The difficulty with this site is that it asks for several chemistries at once. Basic side chains want negative partners, aromatic and aliphatic patches want close nonpolar packing, and a glycine-rich loop offers mostly bare backbone. A binder has to serve all three without spoiling one to please another.

The target is a DUF3866 family protein from Promicromonosporaceae, possibly one domain of it. The binder is an antibody Fv, with heavy chain H: and light chain L:. Every structure and every binding effect here is calculated; nothing has been measured.

Target sequence: MITWRTATVVSHAKAWTGAQELNVKLHTPLPGRPDDPHATVRALAYTQLVGTPHPGDHVLLNVSALARGLGTGGYALVVGLGQDSVAGP

Starting binder: VH: QVQLVQSGAEVRKPGASVKVSCKASGDTFSEGAISWVRQAPGQGLEWMGGIFPLPNKPNYAQAFQGRVTITANESTSTAYMELSSLRSEDTAIYYCARGLEMSYLIIYWGAGTLVTVSS VL: DIQMTQSPSTLSASIGDRVTITCRASEGDDDDFAWYQQKPGKAPKLLIYKASTLQSGAPSRFSGSGSGTDFTLTISSLQPDDFATYYCQQHDAIHATFGGGTKLEIK

Co-folded model of the target and the binder:
């Protein structure tokens, strides 16, 4: 089962050809973590698939791997831009 | 429990290609990466590349760009590595390796597949 | 691609010694860094991830430190089971790079 979340982009981090790391603020906590409702997590955007989200944009994330809470330093995957990100902050 | 089962040993002549398979079980295939790491006799570990099955995106080490192709089939939970234009220095054990998040941290290792390249 | 310098390449030590192994990455700004142990004839196994977090089942005498480009693995009191080859690895969502390895031998 895929776990989805929406988030707001806080900042850009590392960049590679074709990929952008983002810091994003989740709108809803990861499953099992209600005590951190505004967690900032790392997300990866493959820019040929989803473009480059900018700070303030809303993004749709696949958080399925991250939600398992293994703590091994993974990323959420950006799968799209939200309606609010098209309209801007 | 996560398990990685690799295809058997291969012998090839210089100039040929080889394709090694890695079947993963015990976790959700799309949620972690598969890496391919080789080790020549008496030598260190060399990351060749990897793939995130979702969104089916391979990444390659620069040294192997153009010679290696990494693919994944989610319906069979199997990843593949194909190395072309083989040379004797490609003789090595080829490991598949798996992480459980979207990164190339390796948590589980396959047993390895010996590929021997000789005339 | 990132260049990784691991030192020393070979280390001779006695049971009970404190040993350190270092890795320097050519670039990096985080703690996405791991250490692996490999014994002859076996696949490597994860010891430490996120620079300093001990993997479940690894002995507490292993510790890791560092961030960015400089990382250290420490064995506080060497045991017979610790004679092996150790590899560092920097990783992210795009690439990974191993160090050249440190063979830890009994003196």
């Amino acid at each position: 089962m895929i776990t989805w979340r929406t988030a707001t982009v806080v900042s850009h981090a590392k960049a590679w050809t074709g990929a952008q790391e983002l810091n994003v603020k989740l709108h809803t906590p990861l499953p099992g973590r209600p005590d951190d409702p505004h967690a900032t997590v790392r997300a990866l955007a493959y820019t040929q698939l989803v473009g480059t989200p900018h700070p303030g944009d809303h993004v749709l994330l696949n958080v399925s791997a991250l939600a398992r809470g293994l703590g091994t330093g993974g990323y959420a995957l950006v799968v799209g831009l939200g309606q609010d990100s098209v309209a801007g902050p | 429990q996560v398990q990685l089962v690799q295809s058997g040993a291969e012998v090839r002549k210089p100039g040929a290609s080889v394709k090694v398979s890695c079947k993963a079980s015990g976790d959700t295939f799309s949620e972690g990466a598969i890496s391919w790491v080789r080790q020549a006799p008496g030598q260190g570990l060399e990351w060749m590349g990897g793939i995130f099955p979702l969104p089916n995106k391979p990444n390659y080490a620069q040294a192997f760009q153009g010679r290696v192709t990494i693919t994944a089939n989610e319906s069979t939970s199997t990843a593949y590595m194909e190395l072309s234009s083989l040379r004797s220095e490609d003789t090595a054990i080829y490991y598949c390796a798996r992480g459980l998040e979207m990164s190339y941290l390796i948590i589980y290792w396959g047993a390895g597949t010996l590929v021997t390249v000789s005339s | 691609d990132i260049q990784m310098t691991q030192s020393p390449s070979t280390l001779s030590a006695s049971i009970g010694d404190r040993v350190t192994i270092t890795c320097r990455a050519s670039e990096g700004d985080d703690d996405d860094f791991a250490w692996y142990q490999q014994k002859p004839g076996k696949a490597p196994k994860l010891l430490i991830y996120k620079a300093s977090t001990l993997q479940s089942g690894a002995p507490s005498r292993f510790s890791g430190s560092g961030s960015g480009t400089d990382f250290t693995l420490t064995i506080s009191s060497l045991q017979p089971d610790d004679f092996a080859t150790y590899y560092c690895q920097q990783h992210d969502a795009i690439h990974a790079t191993f160090g050249g390895g440190t063979k830890l031998e009994i003196k």

Residues are numbered sequentially along each chain, not by an antibody scheme. Each design is compared with the incumbent, the best design so far, which at first is the starting binder.

**Design 1: H:27, L:49 and L:50**

Incorporating H:Asp27 to Tyr, L:Tyr49 to Gln and L:Lys50 to Leu is predicted to reduce affinity, so the incumbent stays. In the incumbent, framework L:Tyr49 and CDR-L2 L:Lys50 both pack on target Thr72. Gln49 keeps that contact and its side chain hydrogen-bonds to the backbone of target Gly71, but Leu50 touches the loop only weakly. In CDR-H1, Tyr27 finds no lasting partner. Weaker loop contact at L:50 may contribute, though the three mutations can't be separated.

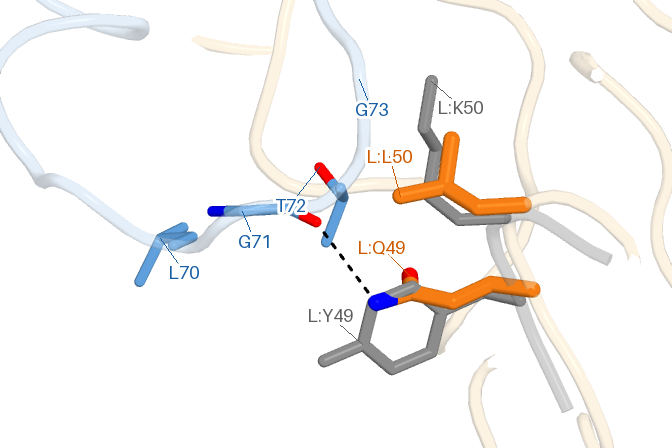
Close-up of L:Lys50 to Leu and L:Tyr49 to Gln near target Leu70, Gly71, Thr72 and Gly73, with the old side chains gray, the new ones orange and the target blue. In every panel, a dashed line is a polar contact in that particular model; the description keeps to bonds found in a majority of the models.

**Design 2: H:54, L:50 and L:92**

Summary for H:Leu54 to Val, L:Lys50 to Tyr and L:Asp92 to Tyr: a large predicted setback, and the incumbent is kept. CDR-L3 L:Asp92 starts with a salt bridge to target Lys14 and packing on target Trp16. L:Lys50 packs on target Thr72 and Gly73, while CDR-H2 H:Leu54 makes only slight contact. The model gives no reliable placement for the new side chains. Tyr92 cannot supply the lost negative charge, a plausible part of the cost, but the blame stays shared.

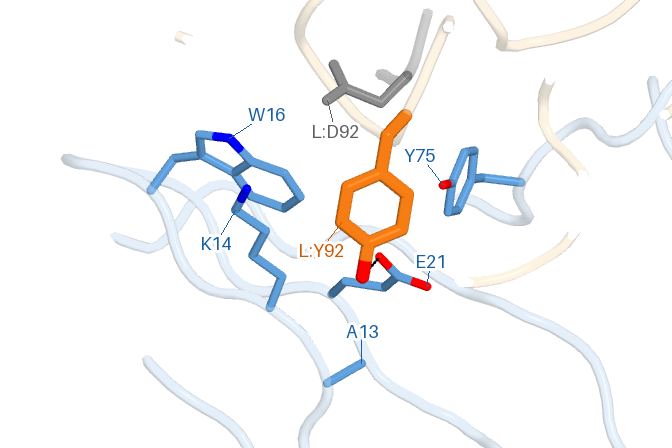
Close-up of L:Asp92 to Tyr, with target Ala13, Lys14, Trp16, Glu21 and Tyr75.

**Design 3: H:100, L:32 and L:94**

Versus the incumbent, H:Leu100 to Gly, L:Asp32 to Phe and L:Ile94 to Phe together are predicted to bind far worse, and are dropped. Before the change, CDR-H3 H:Leu100 packs on target Leu70, CDR-L1 L:Asp32 pairs with target Arg42, and CDR-L3 L:Ile94 packs on target Trp16 and Ala19. The new contacts can't be read with confidence. Gly100 has no side chain to replace leucine's packing, which may hurt, but nothing here isolates it from its companions.

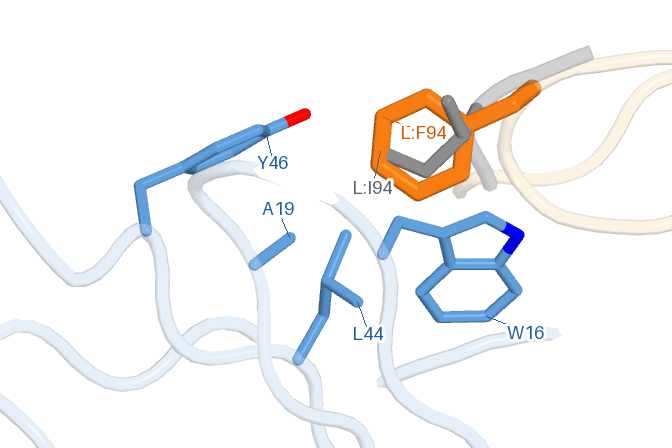
Close-up of L:Ile94 to Phe, with target Trp16, Ala19, Leu44 and Tyr46.

**Design 4: H:102**

If the binder is given H:Met102 to Trp, it will likely bind the target worse, according to the model; the incumbent remains. Met102, in CDR-H3, packs on target Tyr75 and Leu77 and shares a backbone-to-backbone hydrogen bond with Tyr75. Where Trp102 sits is uncertain, so its contacts explain nothing directly. Its much larger ring system may simply be too big for the space methionine fills.

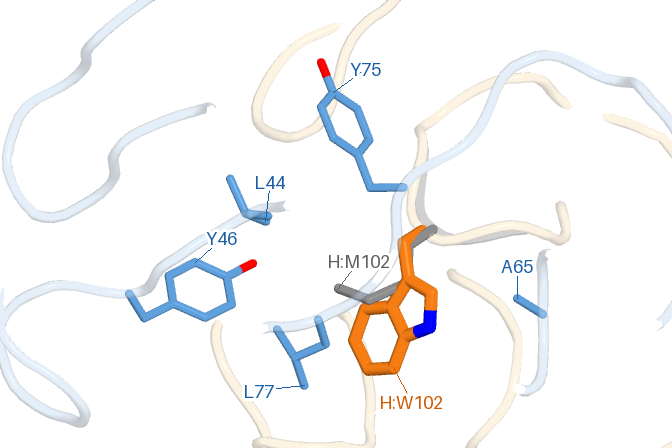
Close-up of H:Met102 to Trp, with target Leu44, Tyr46, Ala65, Tyr75 and Leu77.

**Design 5: H:100**

Incorporating H:Leu100 to Phe is predicted to reduce affinity, and the mutation is not kept. Leu100 packs on target Leu70, and its backbone hydrogen-bonds to target Arg68. Phe100 packs on both residues but loses that hydrogen bond. Neighboring H:Glu101 gains hydrogen bonds, while H:Met102 loses its backbone bond to target Tyr75. The bulkier ring seems to rearrange the loop at a net cost.

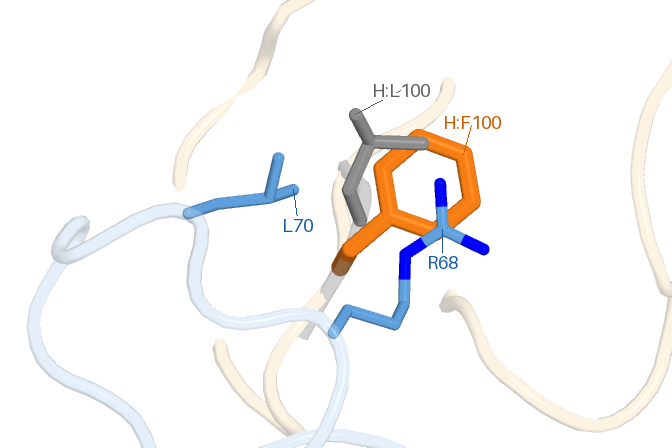
Close-up of H:Leu100 to Phe, with target Arg68 and Leu70.

**Design 6: H:57**

Summary for H:Lys57 to Ile: a predicted improvement, and this design becomes the incumbent. In CDR-H2, both lysine and isoleucine pack on target Tyr46. The likely gain is that isoleucine offers the aromatic ring a nonpolar surface without having to bury a charge. Nearby, the H:Glu101 side chain exchanges a hydrogen bond to the backbone of target Gly73 for one to Gly71.

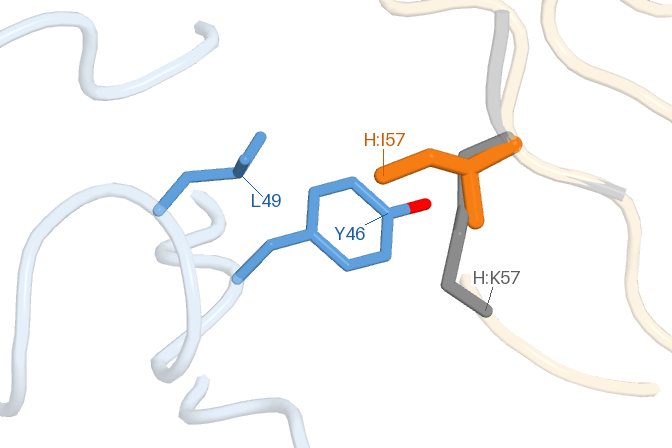
Close-up of H:Lys57 to Ile, with target Tyr46 and Leu49.

**Design 7: L:32, L:91 and L:94**

Versus the incumbent, L:Asp32 to Phe, L:His91 to Glu and L:Ile94 to Met together are predicted to bind worse, so none is carried forward. Phe32 gives up the salt bridge to target Arg42 but packs on Arg42, Gly74 and Tyr75. Position 91 has no steady target contact before or after. Met94 still packs on target Trp16. These contacts don't explain the loss, and the trio doesn't reveal which member causes it.

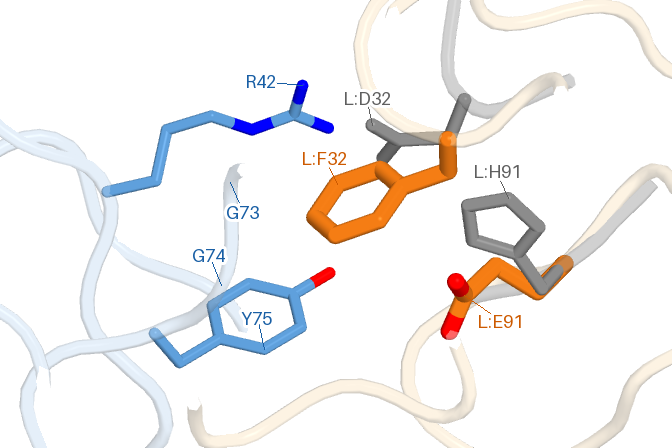
Close-up of L:Asp32 to Phe and L:His91 to Glu, with target Arg42, Gly73, Gly74 and Tyr75.

**Design 8: H:31**

If the binder is given H:Glu31 to Gly, it will likely bind the target worse, as computed, and the incumbent stands. Glu31, in CDR-H1, forms a salt bridge with target Arg68 and packs on target Ser64 and Ala65. Gly31 retains only a faint contact with Ala65. H:Asp27 now pairs with Arg68, yet this apparently doesn't make up for losing both the charge and the packing of Glu31.

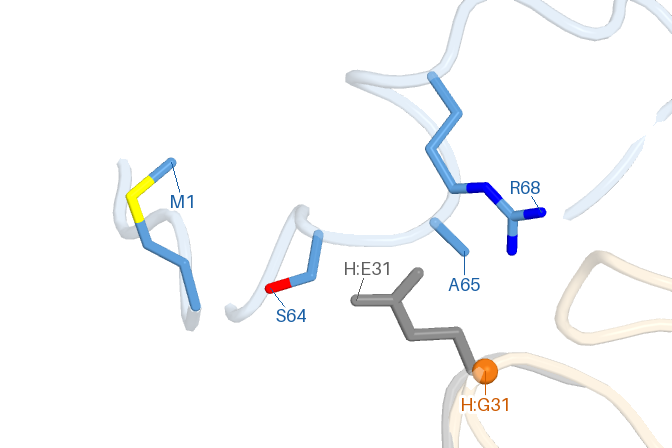
Close-up of H:Glu31 to Gly, with target Met1, Ser64, Ala65 and Arg68.

**Design 9: L:32**

Incorporating L:Asp32 to Asn is predicted to reduce affinity sharply, and the incumbent is unchanged. The salt bridge to target Arg42 disappears, leaving Asn32 with only marginal contact. L:Asp30 also loses its salt bridge with target Lys14. Asparagine is neutral, so it can't replace the charge pairing, and it seems to offer little packing in exchange.

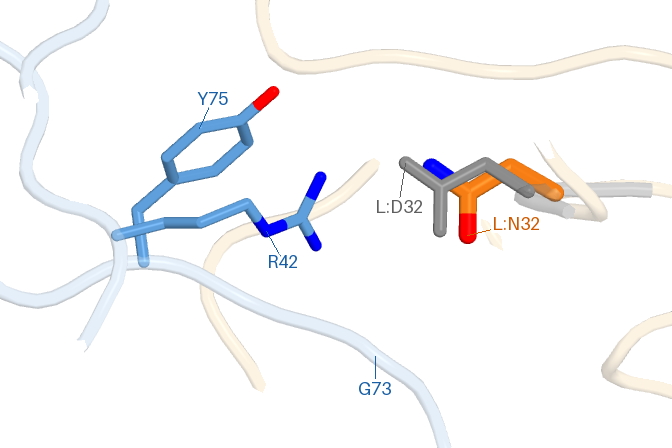
Close-up of L:Asp32 to Asn, with target Arg42, Gly73 and Tyr75.

**Design 10: L:32**

Summary for L:Asp32 to Phe: a predicted improvement, and Phe32 joins the incumbent alongside Ile57. The salt bridge to target Arg42 is replaced by packing on Arg42, Gly74 and Tyr75. A broad aromatic surface probably compensates for the missing charge, which asparagine could not do. Since Phe32 helps alone, the loss in design 7 points to its partners, L:Glu91, L:Met94 or both.

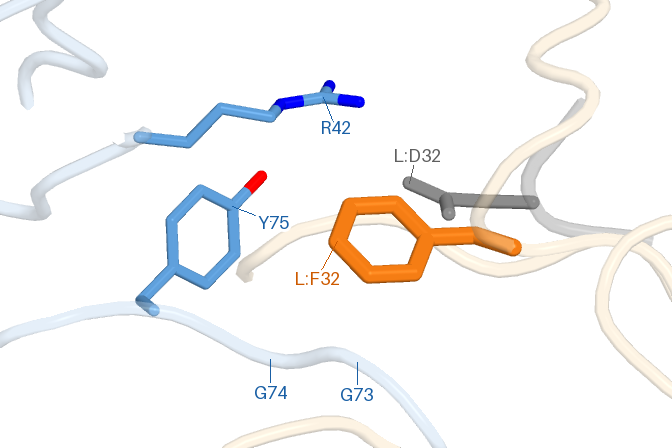
Close-up of L:Asp32 to Phe, with target Arg42, Gly73, Gly74 and Tyr75.

**Design 11: H:55, H:57 and L:93**

Versus the incumbent, H:Pro55 to Lys, H:Ile57 to Glu and L:Ala93 to Phe together are predicted to bind far worse, and are discarded. Pro55 packs on target Tyr46, Leu49 and Leu77; Ile57 packs on Tyr46; L:Ala93 packs on target Trp16, Leu44 and Tyr75. The new side chains have no dependable placement. Two charges entering a largely nonpolar area are a reasonable suspect, as is the bulk of Phe93, but the mutations remain tangled.

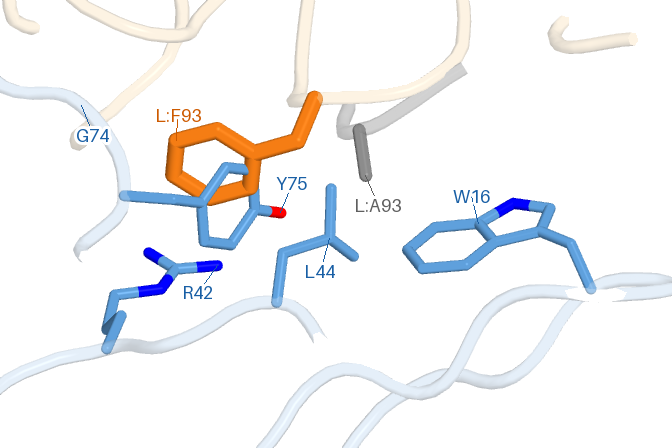
Close-up of L:Ala93 to Phe, the variant laid onto the earlier design's pose, with target Trp16, Arg42, Leu44, Gly74 and Tyr75.

**Design 12: L:32**

If the binder is given L:Phe32 to Tyr, it will likely bind the target much worse, by the same modelling, so Phe32 stays. Tyr32 still packs on target Arg42 and Tyr75 but loses Gly74. Elsewhere, L:Lys50 stops packing on target Thr72 and H:Glu101 leaves Ala65. The added polar hydroxyl may be poorly accommodated, although these contacts hardly account for so large a drop.

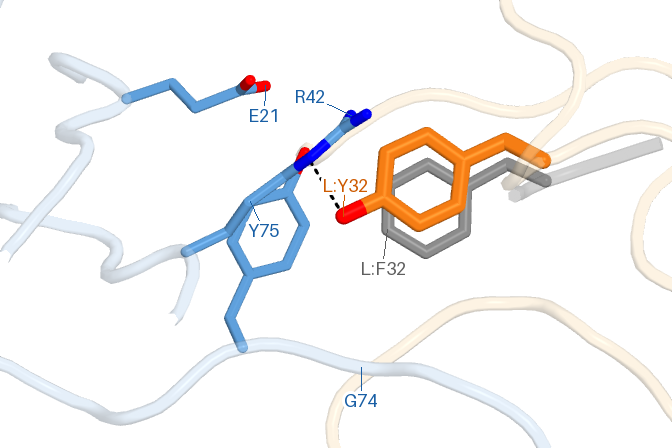
Close-up of L:Phe32 to Tyr, with target Glu21, Arg42, Gly74 and Tyr75.

**Design 13: H:100**

Incorporating H:Leu100 to Trp is predicted to reduce affinity greatly, and leucine is retained. Trp100 packs on target Arg68 and Leu70, but the backbone hydrogen bond to Arg68 is gone. H:Met102 loses target Tyr46, and H:Ile107 loses target Thr72. As with phenylalanine, extra size is the likely problem: local packing survives while the surrounding contacts suffer.

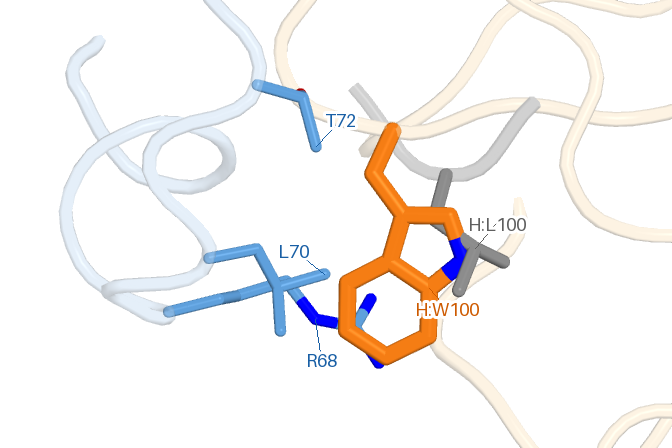
Close-up of H:Leu100 to Trp, with target Arg68, Leu70 and Thr72.

**Design 14: H:101**

Summary for H:Glu101 to Thr: a predicted neutral change, and the incumbent keeps glutamate. Glu101 packs along the target loop and hydrogen-bonds to Thr72 and to the backbone of Thr72 and Gly73. Thr101 keeps the bond to the Gly73 backbone and packs on Ala65, Gly69 and Gly73, but drops Leu70 and Thr72. Its smaller polar side chain perhaps needs fewer contacts to break even.

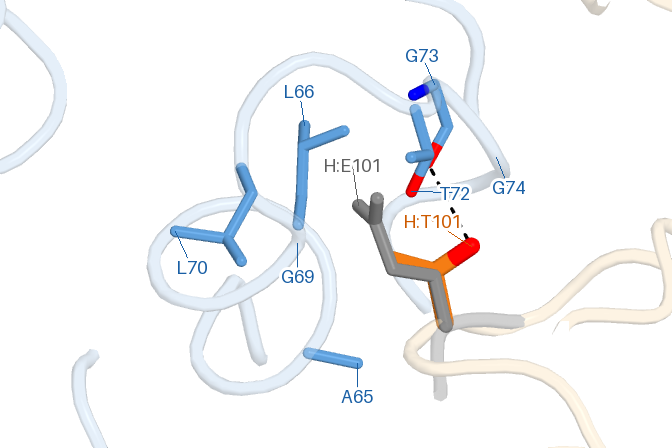
Close-up of H:Glu101 to Thr, with target Ala65, Leu66, Gly69, Leu70, Thr72, Gly73 and Gly74.

**Design 15: H:55, H:107 and L:94**

Versus the incumbent, H:Pro55 to Ala, H:Ile107 to Thr and L:Ile94 to Met together are predicted to bind better, and all three are carried forward. Ala55 keeps target Tyr46 and Leu77 but releases Leu49. Thr107 loses its packing on target Thr72, while Met94 still packs on Trp16. H:Leu54 gains packing on target Asn62, and the backbone of L:Ala93 gains a hydrogen bond to Tyr75. Those gains may outweigh the losses, but no single mutation earns the credit.

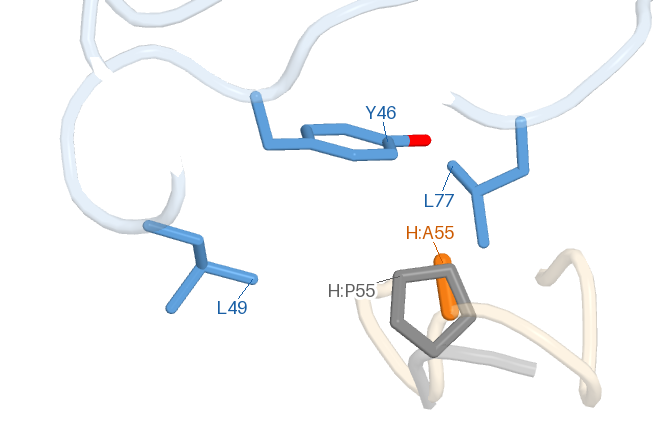
Close-up of H:Pro55 to Ala, with target Tyr46, Leu49 and Leu77.

**Design 16: L:49**

If the binder is given L:Tyr49 to Asp, it will likely bind the target far worse, on the computed evidence, and the incumbent holds. Tyr49 packs on target Thr72; Asp49 only grazes Gly71 and Thr72. A small charged side chain probably can't replace the tyrosine's contact surface.

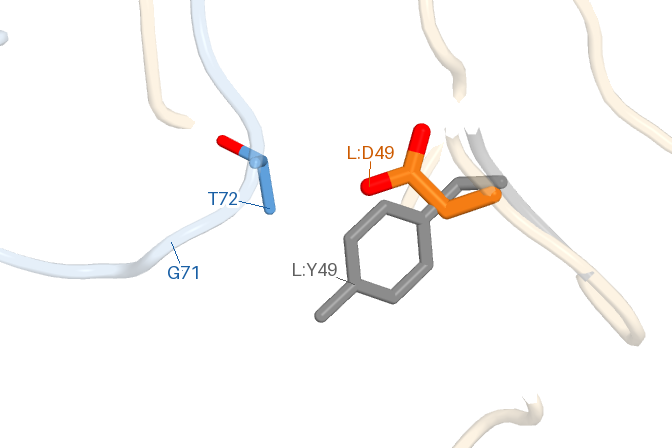
Close-up of L:Tyr49 to Asp, with target Gly71 and Thr72.

The overall best is therefore design 15, predicted to bind far better than the starting binder. It carries H:Pro55 to Ala, H:Lys57 to Ile, H:Ile107 to Thr, L:Asp32 to Phe and L:Ile94 to Met.

Final binder: VH: QVQLVQSGAEVRKPGASVKVSCKASGDTFSEGAISWVRQAPGQGLEWMGGIFPLANIPNYAQAFQGRVTITANESTSTAYMELSSLRSEDTAIYYCARGLEMSYLITYWGAGTLVTVSS VL: DIQMTQSPSTLSASIGDRVTITCRASEGDDDFFAWYQQKPGKAPKLLIYKASTLQSGAPSRFSGSGSGTDFTLTISSLQPDDFATYYCQQHDAMHATFGGGTKLEIK

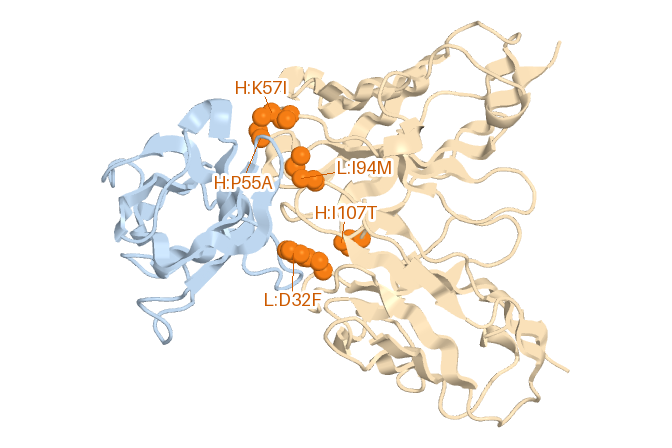
The whole final complex, with the target pale blue, the binder pale orange and the side chains that differ from the start shown as orange spheres.

**What this target wants from a binder**

The predictions favor negative charge facing the basic residues. H:Glu31 pairs with target Arg68, and replacing it with glycine costs affinity. L:Asp92 pairs with target Lys14, though its only replacement came in a group. L:32 is the exception: phenylalanine beats aspartate there, while asparagine and tyrosine both fail badly.

Around target Tyr46, they favor a nonpolar side chain at H:57, with isoleucine ahead of lysine. Alanine is acceptable at H:55, at least in its winning group. In CDR-H3, leucine at H:100 and methionine at H:102 fit better than the larger aromatics tried, so avoid adding bulk there. H:101 is more forgiving, since glutamate and threonine come out level.

Against target Thr72, keep tyrosine at L:49 and avoid aspartate. Lysine at L:50 also looks worth keeping, but more tentatively, because its replacements were only tested in groups. The same caution applies to keeping alanine at L:93. At L:94, methionine appears in both a losing and a winning group, so its own effect remains open.